The target was preprotein translocase subunit SecD from Verrucomicrobiota.

Target sequence: MLKIGSYILLAASLALAGCQTSSMKVSDYLRARFILESSSQSDMSALVTLPISLVQIPVEGDAVLSEFDYYSIDIAEVALGKCLAFTLKPAAAREFYQISVANQGKRLVLVLNGEAVAARRIDEPIADGRVFIFLEADDERLAEVANQLQKTNFDIQKKLSR

Starting minibinder sequence: MEDVEFEKLNKNITRFIKKYFGKAGDILILLEKVDENKYGLYVADKDNPEEYEYAELSKEEAKKQLRILQSVYGTKEDTEKAIKVLEE

The predicted pose of the binder on its target:
Amino acid sequence: MLKIGSYILLAASLALAGCQTSSMKVSDYLRARFILESSSQSDMSALVTLPISLVQIPVEGDAVLSEFDYYSIDIAEVALGKCLAFTLKPAAAREFYQISVANQGKRLVLVLNGEAVAARRIDEPIADGRVFIFLEADDERLAEVANQLQKTNFDIQKKLSR
Amino acid sequence: MEDVEFEKLNKNITRFIKKYFGKAGDILILLEKVDENKYGLYVADKDNPEEYEYAELSKEEAKKQLRILQSVYGTKEDTEKAIKVLEE
């Protein structure tokens, strides 16, 4: 007659196991990629449209930074407000510096799962391994995007380390 | 609501730039403080600054519009001058 505790303990164990067995599914990844604007002499193979400004930017086909290149993604507050800050892994930072030297004056376009959501001009070489960019979205959406990017980054790094 | 007002302002500035941008060369971006939490934003053709688009914006609205102008049309120099005005 005193075996009710066993059922409660078993049920609690199943609930905890269920919560702890969840990992991020690859289908839930938010993949951030950076693409360079094409020169005016390039083939117009791809044209992206930014969601609020509605500016159309011709872009190169290959990304110069991908979801594997980030050490961390954070929200930063700068003079014009909140933005994303991508901290690059050392090898990516070194390679991206050379890219930023060669491509001054071009816009760098942030694409999330194939959707262009932000752009910034490369006004000077980017030597500190950090890419700051304003998302074309309000602060609530920015927080959601940053959270998904951080979860995706953590899961990718975990899988790469084992 | 704020997103709707931002879209309307952005469309007005985009229309102005499209009207004059083709042959007019570079744009001029100027921000001035008009009153507490009120700023005047000017967008003009650099070669013909008498013709300009103007809007009065709150500090936060000015920041949002400058983010767009910096990424699409403005230079670092114009943006830095406008930021100094926002910082008082």
């Amino acid at each position: 007659m005193l075996k009710i505790g066993s059922y409660i303990l078993l049920a609690a164990s199943l609930a905890l196991a269920g919560c702890q067995t969840s990992s991020m599914k690859v289908s839930d990844y938010l993949r951030a990629r950076f693409i360079l604007e094409s020169s005016s002499q390039s083939d117009m193979s791809a044209l992206v449209t930014l969601p609020i400004s509605l500016v159309q930017i011709p872009v190169e086909g290959d990304a110069v930074l991908s979801e594997f290149d980030y050490y961390s993604i954070d929200i930063a507050e700068v003079a014009l407000g909140k933005c994303l800050a991508f901290t690059l892994k050392p090898a990516a930072a070194r390679e991206f510096y050379q890219i930023s030297v060669a491509n001054q004056g071009k816009r760098l376009v942030l694409v999330l799962n194939g959707e262009a959501v932000a752009a910034r001009r490369i006004d000077e070489p980017i030597a500190d391994g950090r890419v700051f960019i304003f998302l074309e979205a309000d602060d609530e959406r920015l927080a959601e995007v940053a959270n998904q990017l951080q979860k995706t980054n953590f899961d990718i790094q975990k899988k790469l380390s084992r | 609501m704020e997103d709707v007002e931002f879209e309307k302002l952005n469309k007005n500035i985009t229309r102005f730039i499209k009207k004059y941008f083709g042959k007019a060369g570079d744009i001029l971006i100027l921000l001035e403080k008009v009153d507490e939490n009120k700023y005047g934003l000017y967008v003009a053709d650099k070669d013909n600054p008498e013709e300009y688009e103007y809007a009065e914006l709150s500090k936060e609205e000015a920041k949002k519009q400058l983010r767009i102008l910096q990424s699409v049309y403005g230079t670092k120099e114009d943006t830095e001058k406008a930021i100094k005005v926002l910082e008082e």

All structures and binding effects described here were computed, not measured.

## Candidate 1

The pair p.Ile68Arg + p.Gln70Phe was strongly disfavored by the calculation, so the starting design remained the template, the best design so far. In the binder's second helix, Ile68 had rested against target Ser53 and Glu136, while Gln70 grazed target Leu80 and Phe134. The candidate could not be placed reliably on the target. The bulkier side chains may have fitted poorly, but neither could be blamed individually.

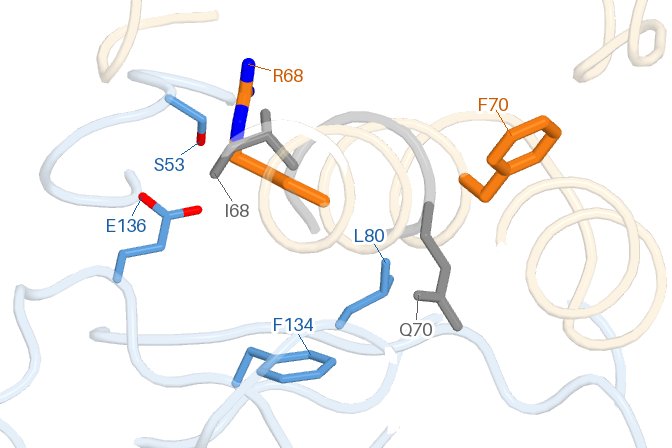
The p.Ile68Arg + p.Gln70Phe candidate is overlaid on the template's pose, with old side chains gray, new ones orange, and target Ser53, Leu80, Phe134 and Glu136 blue. The close-ups each come from a single predicted structure, whose polar contacts are dashed; the text goes by what most predictions agree on, which may be fewer bonds.

## Candidate 2

With p.Asn10Gly + p.Glu87Asn, predicted affinity was essentially unchanged, and the template was kept. Binder loop residue Asn10 had hydrogen-bonded to the backbone of target Ile52, and Glu87, in the binder's third helix, had brushed target Ala79. Both contacts disappeared, suggesting that they contributed little.

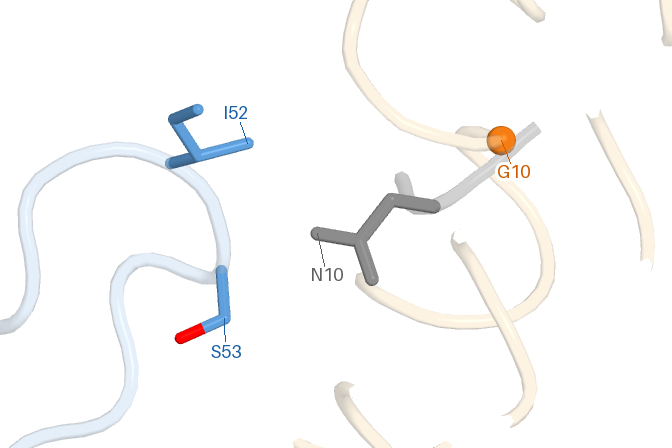
The p.Asn10Gly change is shown beside target Ile52 and Ser53.

## Candidate 3

The change p.Lys63Phe was predicted to be harmless, but offered no advantage and was not retained. Both side chains lay against target Leu80 from the second helix. New contacts formed elsewhere, including a backbone hydrogen bond between binder Ser71 and target Arg120, while binder Arg67 lost its bond to the Leu80 backbone. Gains and loss may have cancelled.

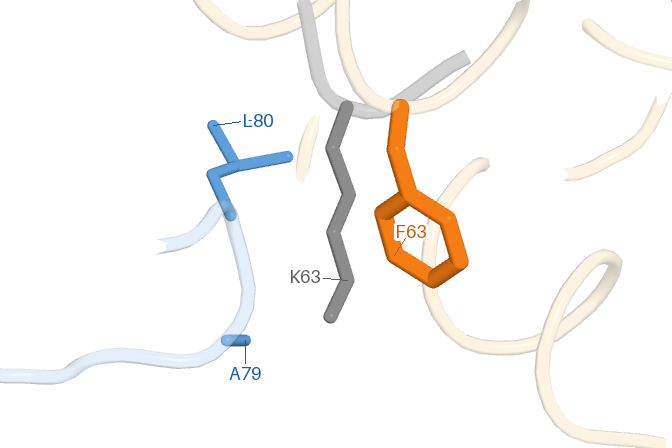
Target Ala79 and Leu80 appear with p.Lys63Phe.

## Candidate 4

Predicted affinity rose with p.Ala24Pro, and this candidate became the template. The alanine, in a binder loop, had made no persistent contact, whereas proline packed against target Arg121. The backbones of binder Ser71 and target Arg120 also formed a hydrogen bond. Proline's ring probably supplied extra packing surface and may have stiffened the loop.

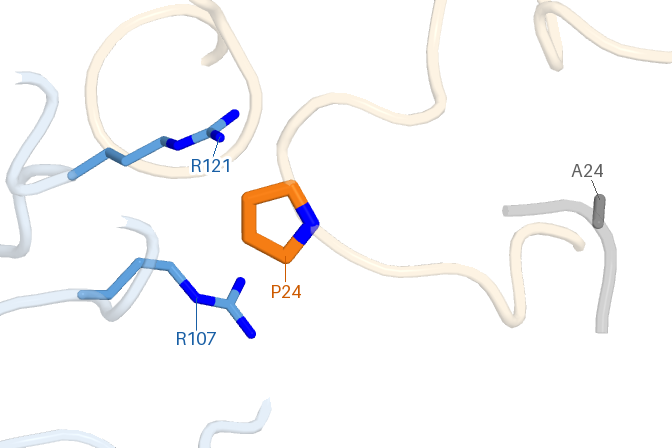
The p.Ala24Pro change is shown near target Arg107 and Arg121, with the old binder overlaid on the new pose.

## Candidate 5

The predicted effect of p.Phe6Tyr was negative, and it was discarded. In the template, binder loop residue Phe6 lay against target Ile52, Ala137 and Asp138, but tyrosine held no lasting contact. Its hydroxyl may have been costly to bury beside the nonpolar side chains there.

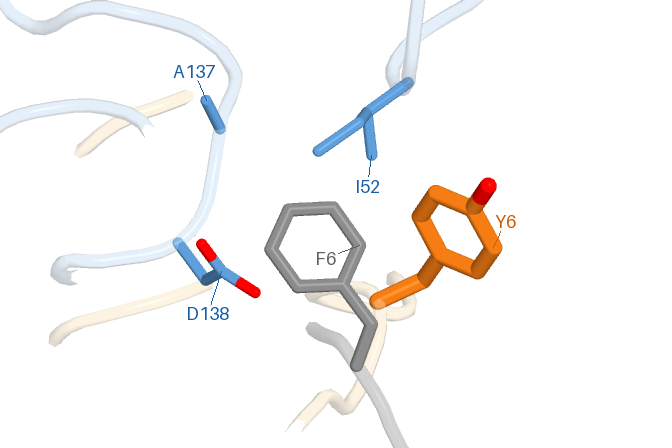
Target Ile52, Ala137 and Asp138 are drawn with p.Phe6Tyr.

## Candidate 6

The p.Phe6Ile candidate was expected to be a weaker binder and was set aside. Although hydrophobic, isoleucine kept none of the ring's contacts with target Ile52, Ala137 and Asp138. This patch apparently called for the reach or flat shape of phenylalanine as well as its nonpolar character.

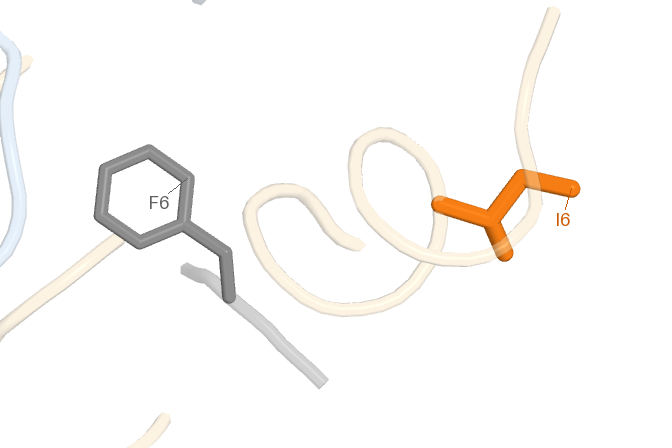
The p.Phe6Ile change is shown with the old binder overlaid on the new pose.

## Candidate 7

The combination p.Phe6Ser + p.Lys8Phe + p.Lys63Arg + p.Gln70Leu was favored by the calculation and became the template. Binder residue 6 left the target's Ile52, Ala137 and Asp138 patch, and Phe8, replacing an unengaged lysine, took it over. In the second helix, Arg63 hydrogen-bonded to the backbone of target Ala79 and leaned on target Leu80, which binder Leu70 touched lightly. The bond between binder Ser71 and target Arg120 was lost. No single change could be credited, but the patch seemed to accept a ring from either loop position.

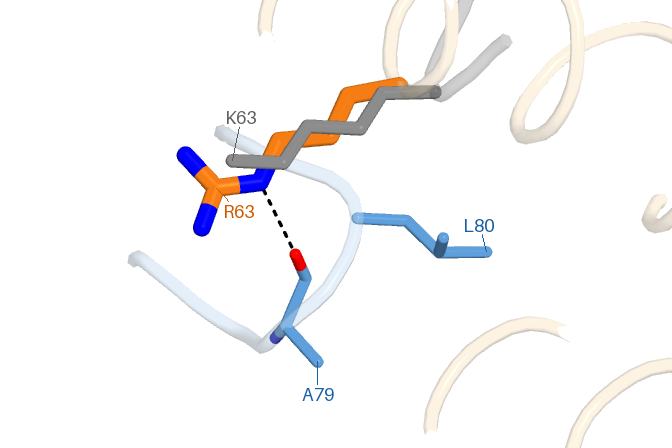
The p.Lys63Arg change appears beside target Ala79 and Leu80.

## Candidate 8

After p.Arg67Val, predicted affinity fell sharply, and the template stood. From the second helix, binder Arg67 had packed against target Leu80 and Phe134 while hydrogen-bonding to the Leu80 backbone. Valine preserved the packing but had no side-chain donor for the bond. Binder Phe8 also lost its contacts, suggesting that the arginine helped position the wider interface.

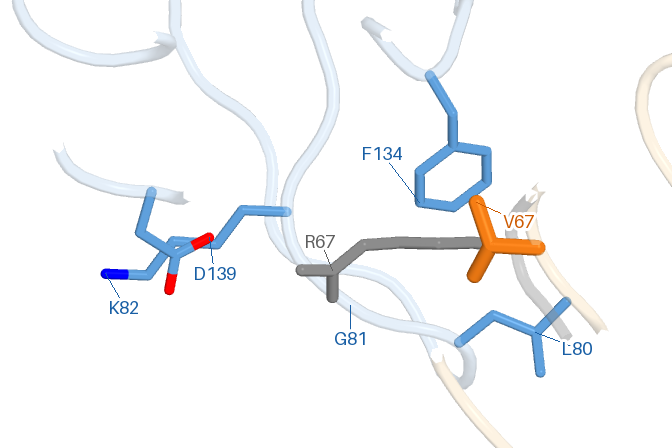
The p.Arg67Val change is drawn with target Leu80, Gly81, Lys82, Phe134 and Asp139.

## Candidate 9

Together, p.Phe8Lys + p.Asn10Phe + p.Asp35Ser + p.Ile68Leu were predicted to be very harmful and were dropped. Binder Lys8 abandoned the patch that phenylalanine had covered, and neighboring Leu9 lost target Ile52. The new Phe10 reached Ile52 but not target Ala137 or Asp138. Binder Leu68 kept target Glu136 but lost Ser53, while strand position 35 stayed outside the interface. Removing Phe8 was a plausible cause, though not an isolated one.

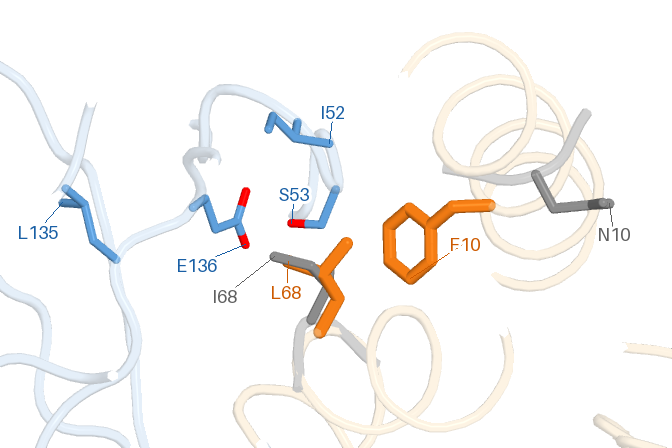
The p.Ile68Leu + p.Asn10Phe changes appear with target Ile52, Ser53, Leu135 and Glu136.

## Candidate 10

For p.Leu66Ile, the predicted effect was strongly negative, so leucine stayed. Binder Leu66, in the second helix, had only skimmed target Leu80, yet its replacement left no dependable model of the complex. That faint contact did not explain the result, although isoleucine's branching near the backbone might have disturbed the helix.

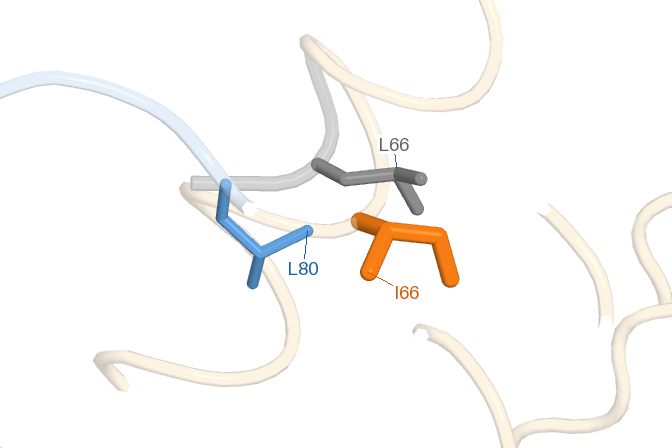
Target Leu80 is shown beside p.Leu66Ile.

## Candidate 11

Carrying p.Arg63Lys + p.Ser71Gln, this candidate was expected to be a stronger binder and became the template. Binder Lys63 stayed against target Leu80 but lacked arginine's bond to Ala79. In the same helix, Ser71 had made only glancing contacts, whereas Gln71 hydrogen-bonded to the backbones of target Ala119 and Phe134 and packed against both and Arg120. The longer amide side chain probably outweighed the lost bond, although it was not tested alone.

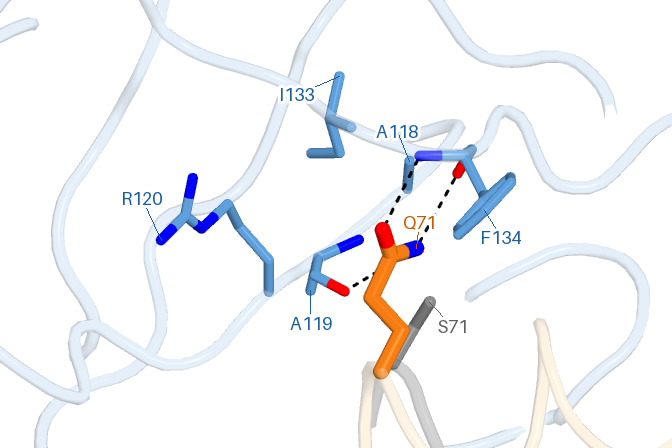
The p.Ser71Gln change is shown with target Ala118, Ala119, Arg120, Ile133 and Phe134.

## Candidate 12

The set p.Phe8Lys + p.Asp35Ser + p.Glu36Asp + p.Gln71Gly was heavily disfavored by the calculation and went no further. Binder Lys8 retained only target Ile52, and Gly71 could not reproduce glutamine's hydrogen bonds or close packing. Binder Ile17 also lost target Ser53, although binder Lys76 gained a backbone hydrogen bond with target Asp123. Positions 35 and 36 had no stable target contact either way, making 8 and 71 the likelier causes.

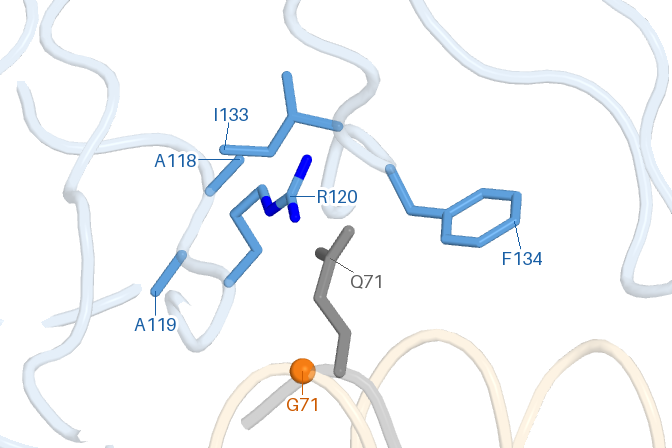
Target Ala118, Ala119, Arg120, Ile133 and Phe134 are drawn around p.Gln71Gly.

## Candidate 13

The changes p.Ser6Phe + p.Gln71Ser + p.Val72Leu were jointly predicted to be helpful and entered the template. In the second helix, Leu72 maintained valine's packing against target Val55 and added a backbone hydrogen bond with target Arg107. Binder Ser71 exchanged glutamine's contacts for a backbone-to-backbone bond with target Arg121, while the restored Phe6 remained unengaged.

Elsewhere, binder Leu66 settled against target Leu80 and binder Lys76 bonded to target Asp123, but binder Phe21, Ile68 and Tyr73 lost target Gln56, Ser53 and Val55, respectively. The binder may have reseated in a way that favored backbone bonding, with no change separately responsible on this evidence.

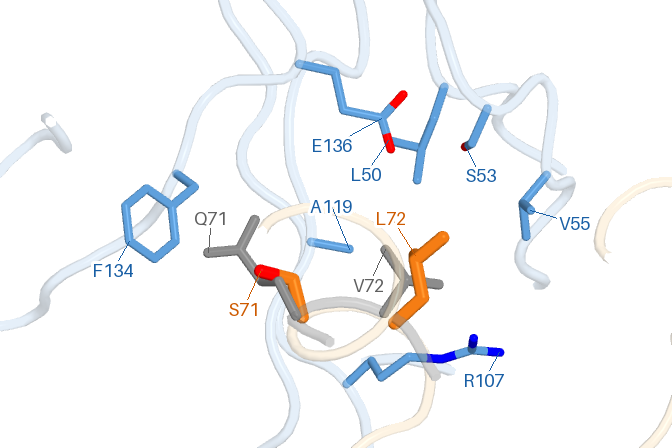
The p.Val72Leu + p.Gln71Ser changes appear among target residues including Leu50, Val55, Arg107, Ala119 and Phe134.

## Candidate 14

The predicted effect of p.Ile17Met was neutral, and it was not adopted. From the binder's first helix, either side chain rested on target Ser53, suggesting tolerance for different nonpolar shapes. Binder Leu72 gained contact with target Leu50, while binder Pro24 lost contact with target Arg107.

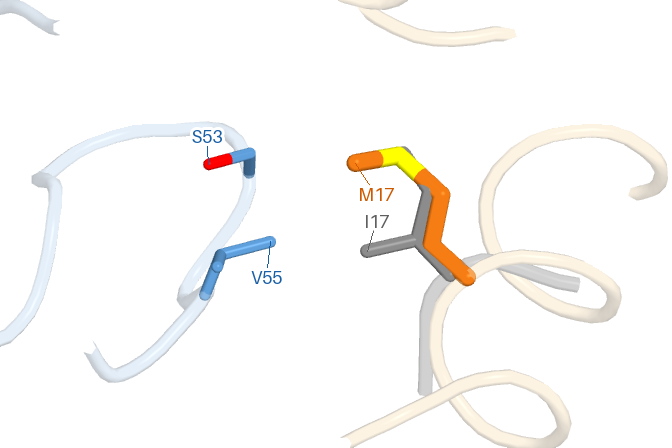
The p.Ile17Met change is shown beside target Ser53 and Val55.

## Candidate 15

With p.Lys63Gly, predicted affinity fell, leaving the template unaltered. Binder Lys63 had packed against target Leu80, which glycine scarcely reached. Since phenylalanine and arginine had also made this contact, side-chain surface seemed more important than charge. Glycine may additionally have loosened the helix.

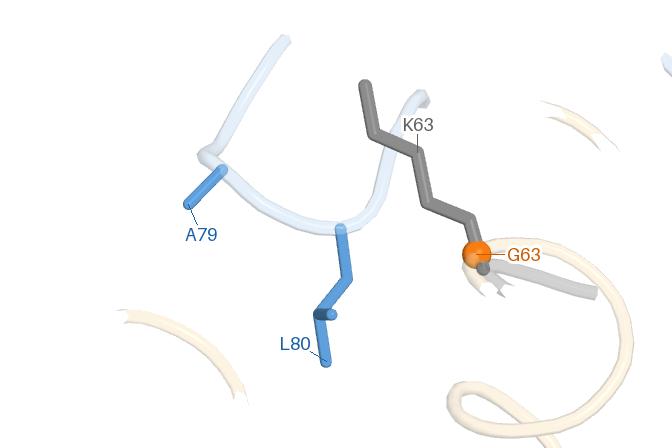
Target Ala79 and Leu80 appear with p.Lys63Gly.

## The resulting design

Candidate 13 was the best overall, with a confidently modelled interface and far better predicted binding than the start. Its net changes were p.Lys8Phe + p.Ala24Pro + p.Gln70Leu + p.Val72Leu.

Final sequence: MEDVEFEFLNKNITRFIKKYFGKPGDILILLEKVDENKYGLYVADKDNPEEYEYAELSKEEAKKQLRILLSLYGTKEDTEKAIKVLEE

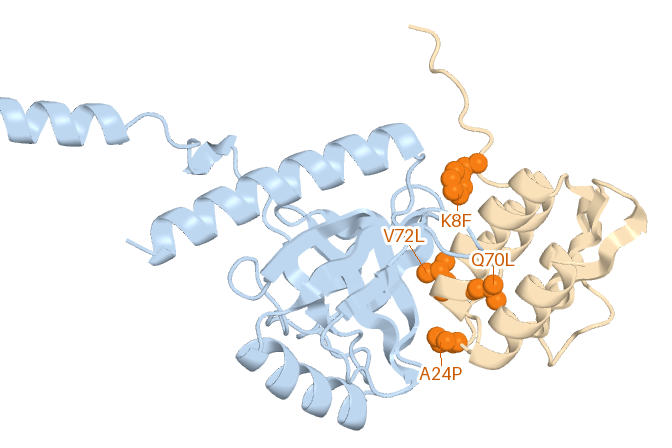
The final complex shows the target in pale blue, the binder in pale orange, and side chains differing from the start as orange spheres.

The predictions favored a binder that surrounded target Leu80 with hydrocarbon surface, supplied by a sizeable side chain at 63, Leu66, Arg67 and Ile83. Arg67 also reached target Phe134 and donated a hydrogen bond to the Leu80 backbone. In the binder's loops, they favored phenylalanine against target Ile52, from position 6 or ultimately 8, and proline at 24 near target Arg107 and Arg121.

Binder Ser71 with Leu72 provided backbone hydrogen bonds and nonpolar packing against target Val55, while Gln71 with Val72 was a less favored alternative. Binder Ile17 lay against target Ser53, binder Ile68 against target Ile52 and Glu136, and binder Lys76 formed a salt bridge with target Glu124, although positions 76 and 83 were never varied.

The calculations argued against tyrosine or isoleucine at 6 when that position supplied the ring, and against glycine at 63, isoleucine at 66 and valine at 67. Removing Phe8, placing glycine at 71, and pairing Arg68 with Phe70 were also disfavored, but were tested only within combinations.